# Reworking a nanobody against a RelE/ParE-family toxin

Our target is a type II toxin-antitoxin system RelE/ParE family toxin from Cyanophyceae.

Target sequence: MTGLIPFSIEESENFKRSFKKLRKVHGDAFVELIVEVLEDLIADQYPPNSRQEPLPGKIDLPEGWTFHKLELRFAKGASGQIRLMYLVNSEMFVITPVWIYSHEQFTKRPADADLKSVIREILDC

Starting nanobody, numbered sequentially along the chain: EVQLVESGGGVVQPGGSLRLSCVASRIDVSLNSIAWYRQTPGNQRDWLATILPSGSKYYADSVKGRFTVSRDNAKNTVYLQMNSLRPEDTALYYCRDRGYDYWGQGTLVTVSS

Predicted starting complex, target first:
């Protein structure tokens, strides 16, 4: 419930880097789509094409945080199968994109050690 | 009745600058995403830039480095600063609020020698 204050999007550095890699491949129509996805997450943090994602390894998130993965098909083939990993804090009204990638880059998801490192950097835990 | 009104278009020389304004009524620009698009005759509208409620800004690669979106909450206005204008930037420019699906009427920019 966003009542009087909408959710904010607070991009991680890793999301910025991973997004830059994909936009070099796909161009402006892709960038527009991803921005629209971020806009939609402000209104609905848990859309039907998103699921709560298993945490990497043995990591605990600080109170209020949950970890999610959203699935998109931008184009045919593995390079067009896009995944957006993000964190939500429903008490602070914050969404933090963590990593955006295609199935050409990762068959399932980035390695747990890398995900753990990125999440700990974002949440300072 | 939500209303978005664009202004600031005109005729400029290549290499020139213009600042477009999108004044909103009945919608708070600090709580909604506002985007800029442009359109040439016979073509679809091209996305250029978006500013989110948080202040985060996103740009199409075609205009990145030349165009800057910004917001003045006190005036309920979103701006598009356009620098280093090229003849290819000639178009009708629109602002849009996607949440309520409103478009302005557009402001014409002509870049011509």
């Amino acid at each position: 419930m966003t009542g009087l204050i909408p959710f904010s999007i607070e991009e991680s550095e890793n999301f910025k880097r991973s997004f830059k890699k994909l936009r070099k491949v796909h161009g402006d129509a892709f960038v527009e789509l991803i921005v629209e996805v971020l806009e939609d997450l402000i209104a609905d943090q848990y859309p039907p094409n998103s699921r709560q994602e298993p945490l990497p390894g043995k990591i605990d998130l600080p109170e209020g945080w949950t970890f999610h993965k959203l699935e998109l098909r931008f184009a045919k083939g593995a390079s067009g199968q896009i995944r957006l990993m993000y964190l939500v804090n429903s008490e602070m009204f914050v969404i933090t994109p963590v990593w955006i990638y295609s199935h050409e880059q990762f068959t399932k998801r980035p390695a747990d050690a890398d995900l753990k490192s990125v999440i700990r950097e974002i949440l300072d835990c | 009745e939500v209303q978005l009104v664009e202004s600031g278009g005109g005729v400029v020389q290549p290499g020139g600058s213009l600042r477009l304004s999108c004044v909103a009524s009945r919608i708070d620009v600090s709580l909604n995403s506002i985007a800029w698009y442009r359109q040439t005759p016979g073509n679809q509208r091209d996305w250029l830039a978006t500013i989110l409620p948080s202040g985060s800004k996103y740009y199409a690669d075609s205009v990145k480095g030349r165009f800057t979106v910004s917001r003045d909450n006190a005036k309920n206005t979103v701006y598009l600063q356009m620098n280093s204008l090229r003849p290819e930037d000639t178009a009708l420019y629109y602002c849009r609020d996607r949440g309520y699906d409103y478009w302005g009427q557009g402001t014409l920019v002509t870049v011509s020698s």

Everything here, the structures as well as the changes in binding, is computed; none of it has been measured.

## 1. S33R with S56M

We begin with two changes to the starting nanobody, which is our first baseline. S33 sits in CDR1 and rests against the target's E39. S56, in CDR2, only grazes the target's I9. The mutant puts a long, positively charged arginine at 33 and a bulkier, greasy methionine at 56.

The S33R, S56M mutant is predicted to be a far weaker binder than the baseline, so neither change is kept. The model can't settle on how this mutant sits against the toxin, so there are no new contacts to read. Arginine's charge ought to suit E39, so size is the likelier problem at 33, but the pair doesn't tell us which change does the harm.

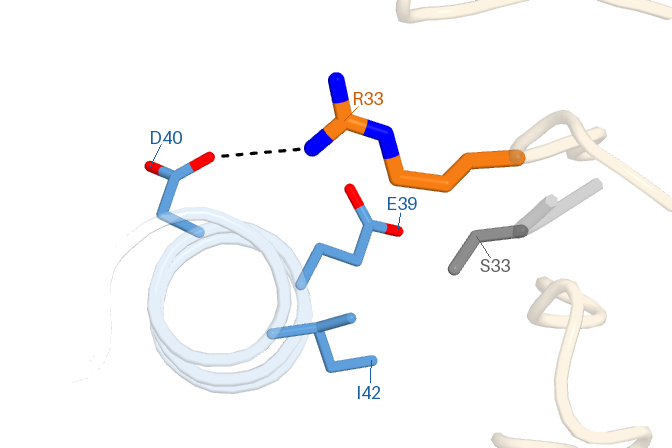
S33R, with the old side chain in gray, the new one in orange and target residues E39, D40 and I42 in blue. The close-ups each come from a single predicted structure, whose polar contacts are dashed; the text counts only contacts that most of the models share.

## 2. S33H

Now position 33 on its own. The same serine, still against the target's E39, becomes histidine, which brings a ring where there was a very small polar side chain.

What we model here is S33H alone, and it appears to impair binding to the target badly. The baseline stays as it was. Again the predicted complex is too uncertain to give trustworthy contacts. A plausible reading is that the ring is too bulky for the space serine occupies beside E39.

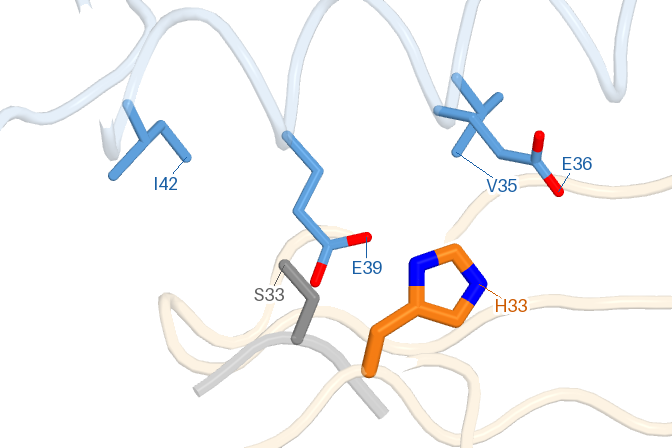
S33H beside target residues V35, E36, E39 and I42.

## 3. S54D

We move to CDR2. S54 packs against S8 on the target, in the strand that runs through S8 and I9. The change to aspartate adds a negative charge and a stronger hydrogen-bonding group while keeping the side chain fairly small.

Summary for S54D: a large predicted improvement, and D54 joins the baseline. The new residue keeps the contact with S8, and its side chain also hydrogen-bonds to the backbone of I9. That extra polar contact probably accounts for at least part of the gain.

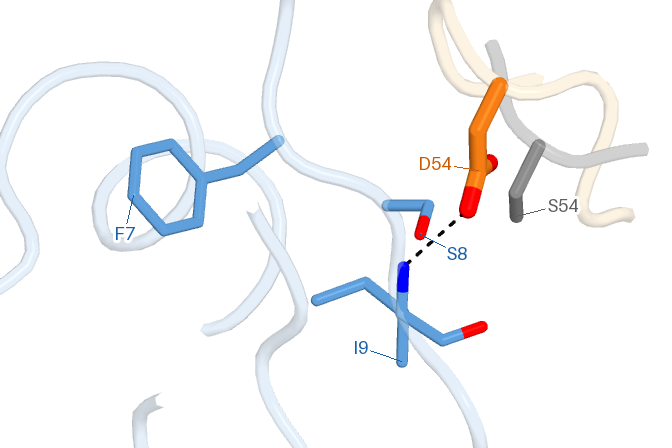
S54D beside target residues F7, S8 and I9.

## 4. S56T with R98E

This mutant pairs a mild change with a drastic one. S56 still just grazes the target's I9, and threonine is only slightly larger. R98, in CDR3, is much busier: it packs on the target's E36 and E39, forms salt bridges with E39 and D40, and its side chain hydrogen-bonds to the backbone of E36. Glutamate reverses its charge.

The S56T, R98E mutant is expected to bind far more weakly than the baseline, and both changes are dropped. No dependable arrangement of the complex emerges. The likely trouble is a negative side chain facing a cluster of acidic target residues, though S56T came along too and its share is unknown.

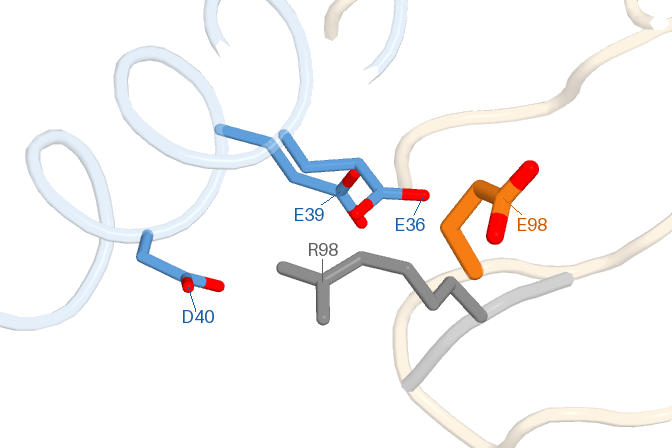
R98E laid onto the earlier design's pose, with target residues E36, E39 and D40.

## 5. L52Y with R98E

R98E comes up again, this time with a change at L52 in CDR2. L52 packs on the target's E39 and I42. Tyrosine would replace a compact, greasy side chain with a larger aromatic one carrying a hydroxyl. R98 has the same acidic partners as before.

What is modeled is L52Y together with R98E, and the pair appears to impair binding severely. The baseline is unchanged. The prediction offers no reliable pose here either. Charge reversal at 98 is again a reasonable suspect, but the effect of L52Y can't be separated from it.

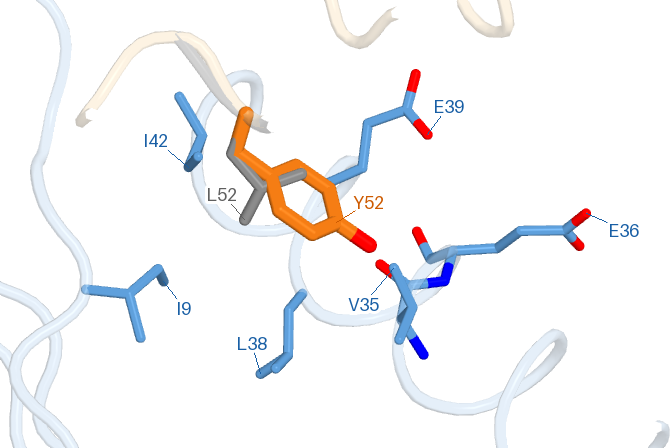
L52Y laid onto the earlier design's pose, with target residues I9, V35, E36, L38, E39 and I42.

## 6. P53I

Next door is P53, also in CDR2, which makes only glancing contact with the target's I42. Isoleucine offers a larger, flexible hydrophobic side chain in place of proline's closed ring.

Summary for P53I: a predicted improvement, plain but not as large as the one from S54D. I53 is carried forward. It now packs on the target's P6, so the likely benefit is more hydrophobic contact at this edge of the interface.

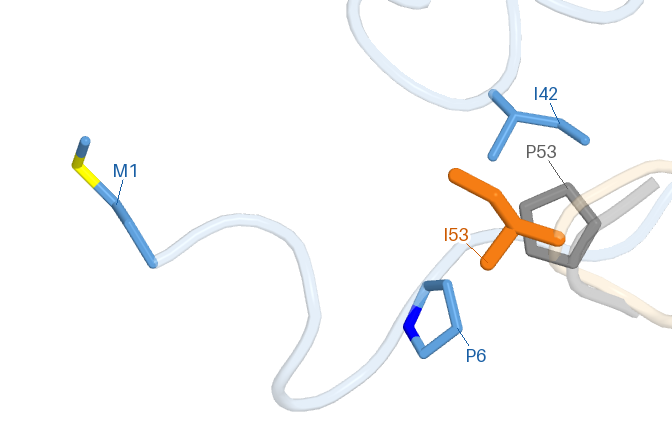
P53I beside target residues M1, P6 and I42.

## 7. L52I

Here is L52 by itself. In the present baseline it packs on the target's L38, E39 and I42. Isoleucine has the same number of atoms and is just as hydrophobic; only the branching differs.

The L52I mutant is predicted to be a weaker binder than the baseline, so leucine stays. I52 keeps E39 and I42 but loses L38. S33 gains a hydrogen bond to E39, while I53 gives up its packing on P6. The shape of leucine seems to suit this greasy patch better, and the gained hydrogen bond evidently doesn't make up the difference.

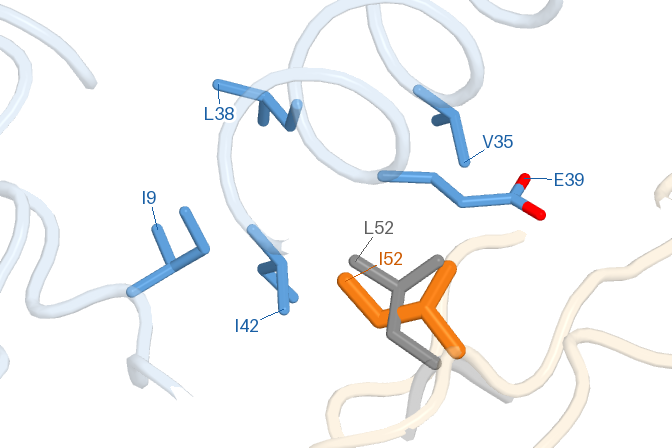
L52I beside target residues I9, V35, L38, E39 and I42.

## 8. T50R

T50, in CDR2, packs on the target's V35. Two glutamates, E36 and E39, lie nearby, so arginine looks like a natural candidate on charge alone.

What is modeled is T50R, and it appears to impair binding to the target. Threonine remains in the baseline. The expected salt bridges do form, to both E36 and E39, and the packing on V35 survives. R98 gains a hydrogen bond to the backbone of E36, S33 gains one to E39, and I53 shifts from P6 to I42. By contacts alone this mutant looks good, so they don't explain the loss. One possibility is the cost of fitting a long, charged side chain into a place held by a small one.

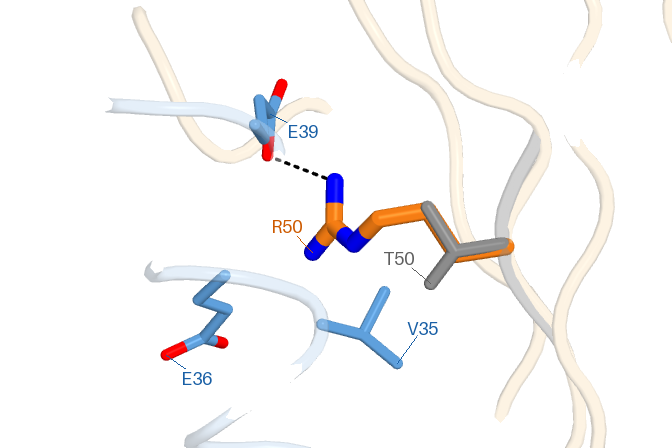
T50R beside target residues V35, E36 and E39.

## 9. G99K with Y100N

These two changes are neighbors in CDR3. Neither G99 nor Y100 has a lasting contact with the target. The mutant adds a positive lysine at 99 and swaps an aromatic tyrosine for a small polar asparagine at 100.

Summary for G99K with Y100N: a predicted improvement, and both changes enter the baseline. K99 only brushes the target's E39, N100 still touches nothing steadily, and I53 now packs on I42. Lysine's positive charge near an acidic surface may help, but the contacts are too thin to explain the gain, and the two changes are never tested apart.

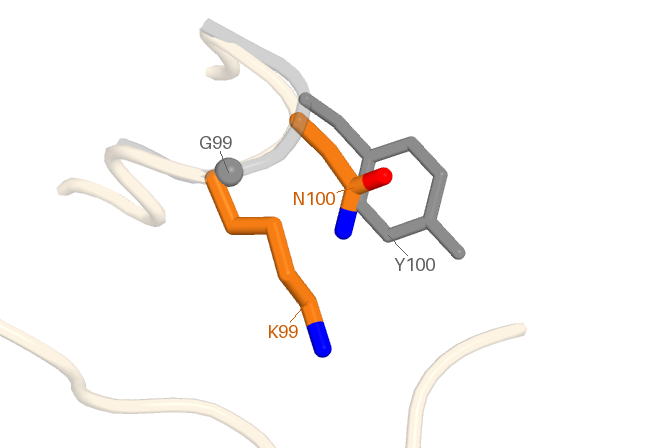
G99K and Y100N in CDR3, with no target residue close enough to be drawn.

## 10. T50D with D54K

Two CDR2 positions change charge together. T50, against the target's V35, becomes aspartate. D54, which packs on S8 and hydrogen-bonds through its side chain to the backbone of I9, becomes lysine.

The T50D, D54K mutant is predicted to be a far weaker binder than the baseline, and neither change is kept. D50 still packs on V35 but now sits close to E39, negative against negative. K54 finds new partners, packing on P6 and S8 and hydrogen-bonding to the backbone of P6, but the bond to I9 is gone. L52 loses L38 and E39, and I53 loses I42. Repulsion at 50 is a likely contributor, though the share of each change is unknown.

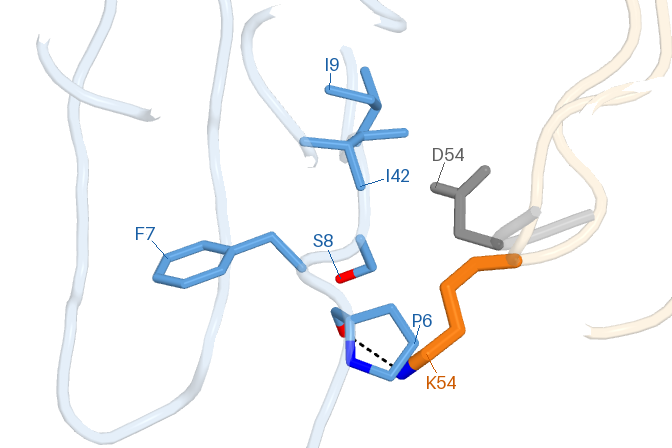
D54K beside target residues P6, F7, S8, I9 and I42.

## 11. S33G with Y59G

Both changes strip a residue down to glycine. S33 packs on the target's E39. Y59, at the end of CDR2, is tied to R23 by a hydrogen bond from its backbone, not from its ring.

What is modeled is S33G with Y59G, and the pair appears to leave binding about the same. The baseline stands. G33 barely meets E39, while G59 keeps the backbone bond to R23, as it can without a side chain. S62 also gains a backbone hydrogen bond to D28. The tyrosine ring was probably contributing little direct contact, although a small loss and a small gain could be canceling out.

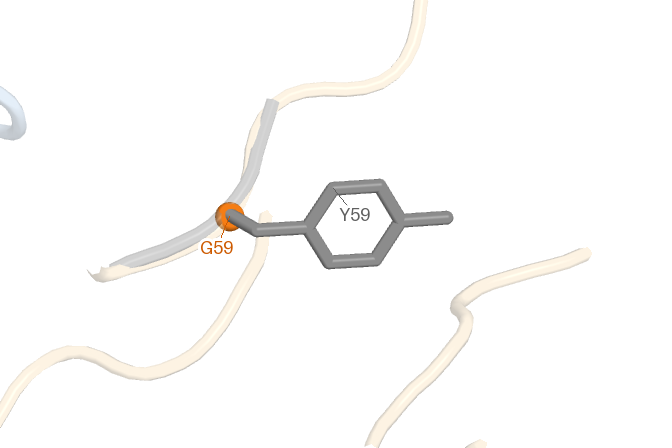
Y59G, with no target residue close enough to be drawn.

## 12. D54S

This change puts serine back at 54, now in a baseline that also has I53, K99 and N100. D54 packs on the target's S8 and hydrogen-bonds to the backbone of I9.

Summary for D54S: a predicted setback, so aspartate stays. S54 keeps S8 but loses the bond to I9. This agrees in direction with the earlier S54D result, and the lost polar contact is the likeliest reason.

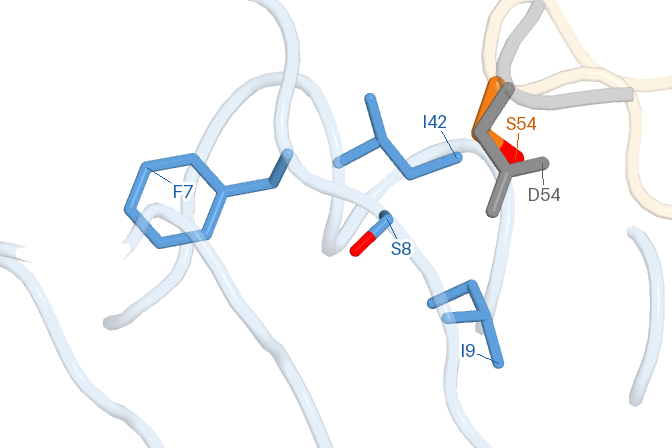
D54S beside target residues F7, S8, I9 and I42.

## 13. S33L with D54G

Here serine 33, against the target's E39, becomes a bulkier, greasy leucine, while D54, with its contacts to S8 and I9, loses its side chain altogether.

The S33L, D54G mutant is predicted to bind far more weakly than the baseline, which is unchanged. L33 still packs on E39, but G54 has no steady contact, and the hydrogen bond from S62 to D28 disappears. Losing aspartate's polar group is a sensible partial explanation; how much the leucine adds is open.

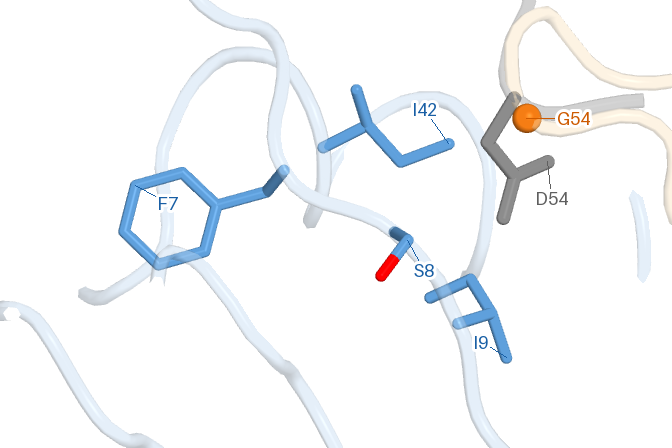
D54G beside target residues F7, S8, I9 and I42.

## 14. I53T with Y58F

I53 packs on the target's I42. Y58, also in CDR2, packs on E11, V35 and L38 and hydrogen-bonds to E11. Threonine is smaller and more polar than isoleucine; phenylalanine is tyrosine without its hydroxyl.

What is modeled is I53T with Y58F, and it appears to leave binding essentially unaffected. Neither change is carried forward. T53 only skims I42. F58 loses the hydrogen bond but keeps all three packing partners, and S62 loses its bond to D28. The aromatic ring at 58 probably matters more than its hydroxyl, unless opposite effects are hiding each other.

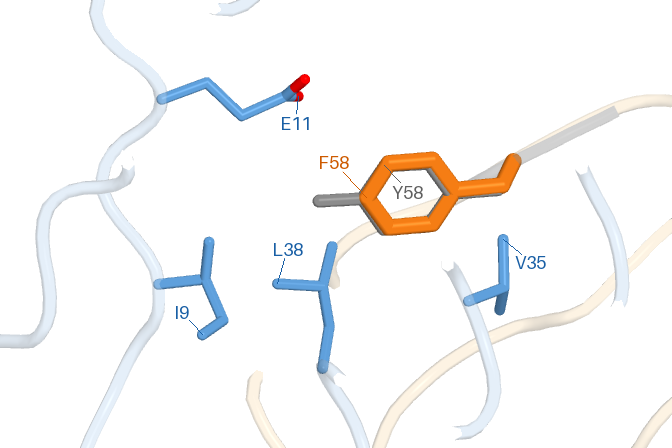
Y58F beside target residues I9, E11, V35 and L38.

## 15. T50F with Y58R

Now T50, against the target's V35, becomes a large aromatic, and Y58, with its packing on E11, V35 and L38, becomes a long, charged arginine.

Summary for T50F with Y58R: a large predicted setback, and both changes are dropped. The model finds no arrangement it can stand behind. Arginine could in principle pair with E11, but it gives up the aromatic ring. That may be costly, though T50F clouds the picture.

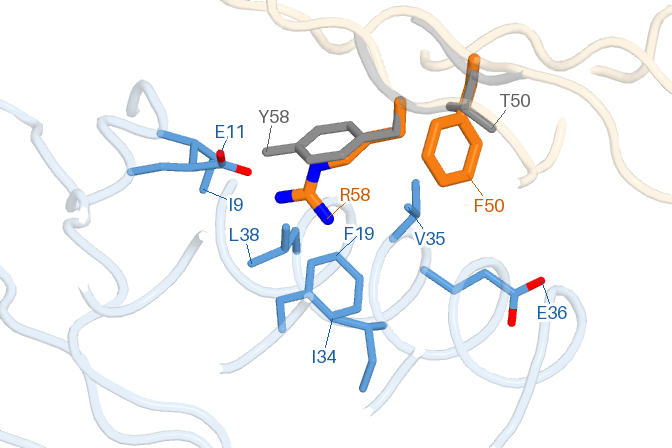
Y58R and T50F laid onto the earlier design's pose, with target residues I9, E11, F19, I34, V35, E36 and L38.

## 16. T50F

The same phenylalanine is now tried alone. T50 still packs on the target's V35.

The T50F mutant is predicted to be a weaker binder than the baseline, so threonine holds its place. F50 packs on V35 and E36, and S33 gains a hydrogen bond to E39. Against that, L52 loses L38 and S62 loses D28. The larger ring may be crowding its surroundings. The loss is smaller than for the pair with Y58R.

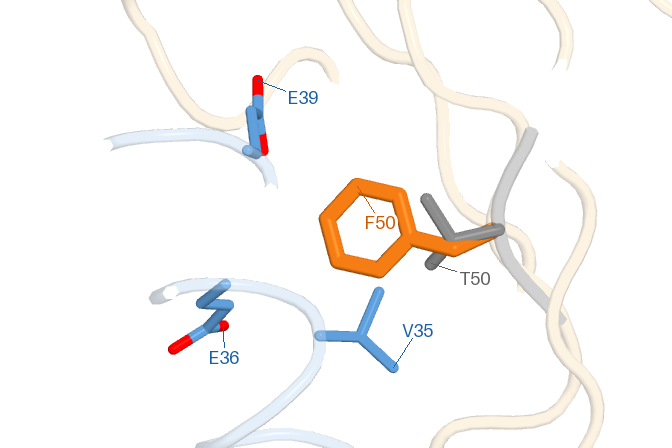
T50F beside target residues V35, E36 and E39.

## 17. I53S with D54S

Two adjacent CDR2 residues become serine: I53, which packs on the target's I42, and D54, with its contacts to S8 and I9.

What is modeled is I53S with D54S, and it appears to impair binding. The baseline stays. S53 forms hydrogen bonds to E39 through both side chain and backbone, but S54 only lightly touches its surroundings. S62 loses D28, and R98 loses its salt bridge with E39. D54S alone was already predicted to be weaker, so the loss at 54 probably contributes; I53S has no separate test.

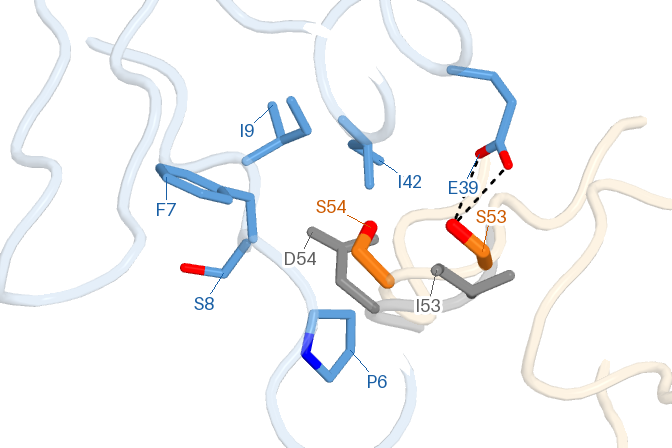
D54S and I53S beside target residues P6, F7, S8, I9, E39 and I42.

## 18. Y58N

Y58 now changes alone. Its ring packs on the target's E11, V35 and L38, and it hydrogen-bonds to E11. Asparagine is polar but much smaller.

Summary for Y58N: a predicted setback, and tyrosine is retained. N58 touches only V35, and L52 loses its contact with L38. The missing aromatic bulk is the likely reason.

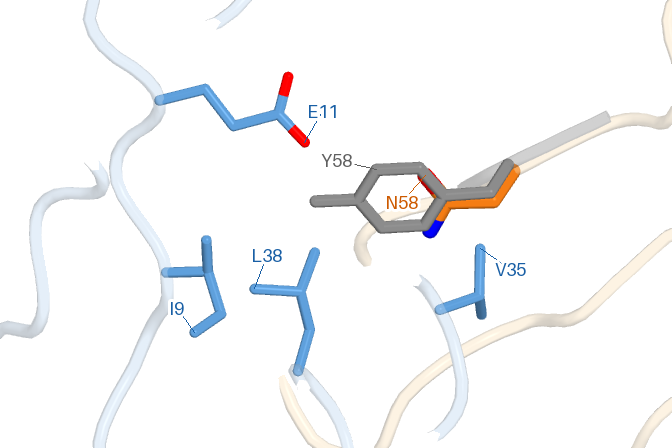
Y58N beside target residues I9, E11, V35 and L38.

## 19. T50D with Y58N

Finally, asparagine at 58 is combined with aspartate at 50. The old residues share V35 on the target, and Y58 also reaches E11 and L38.

The T50D, Y58N mutant is predicted to be a far weaker binder than the baseline, so neither change is kept. No credible pose comes out. Y58N is already unfavorable alone, and a negative charge at 50, near the target's glutamates, may well make matters worse.

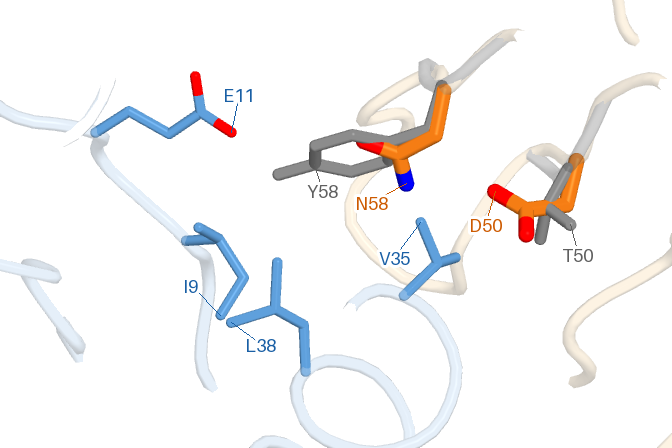
Y58N and T50D laid onto the earlier design's pose, with target residues I9, E11, V35 and L38.

## The design we end with

The best design overall is the baseline from the G99K, Y100N mutant. It carries S54D, P53I, G99K and Y100N, and is predicted to bind far better than the starting nanobody.

Final sequence: EVQLVESGGGVVQPGGSLRLSCVASRIDVSLNSIAWYRQTPGNQRDWLATILIDGSKYYADSVKGRFTVSRDNAKNTVYLQMNSLRPEDTALYYCRDRKNDYWGQGTLVTVSS

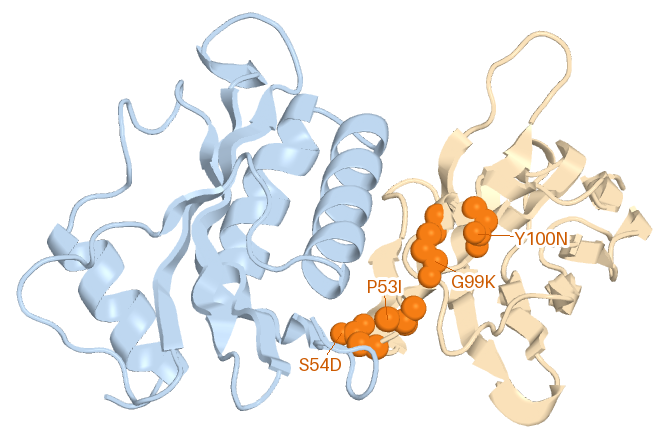
The whole final complex, with the target in pale blue, the binder in pale orange and the side chains that differ from the start as orange spheres.

## What this target wants from a binder

The predictions favor a binder that matches two features of this toxin: a greasy patch around V35, L38 and I42, and an acidic stretch at E36, E39 and D40.

For the greasy patch, they favor leucine at 52, where even isoleucine is weaker, and an aromatic residue at 58. Phenylalanine appears tolerable there, at least alongside I53T, while asparagine is not. Position 50 favors the small, neutral threonine. Arginine and phenylalanine are both weaker there, and aspartate appears only in pairs that do far worse. Isoleucine at 53 improves on proline, but it isn't clearly essential, since threonine there, paired with Y58F, comes out about even.

Facing the acids, R98 looks well matched by charge. Glutamate there is best avoided, though it was only tested in company. Position 33, beside E39, favors something small: histidine alone is far worse, the pairs with arginine or leucine are too, and glycine is tolerated alongside Y59G.

At 54, aspartate is the clearest lesson. Gaining it helps, losing it hurts, and its side-chain bond to the backbone of I9 is the likely reason. The lysine and asparagine at 99 and 100 are worth keeping as a pair, with their separate roles unresolved.

The broader lesson is that an added contact isn't always a gain. T50R makes the salt bridges one would hope for and is still predicted to bind less well.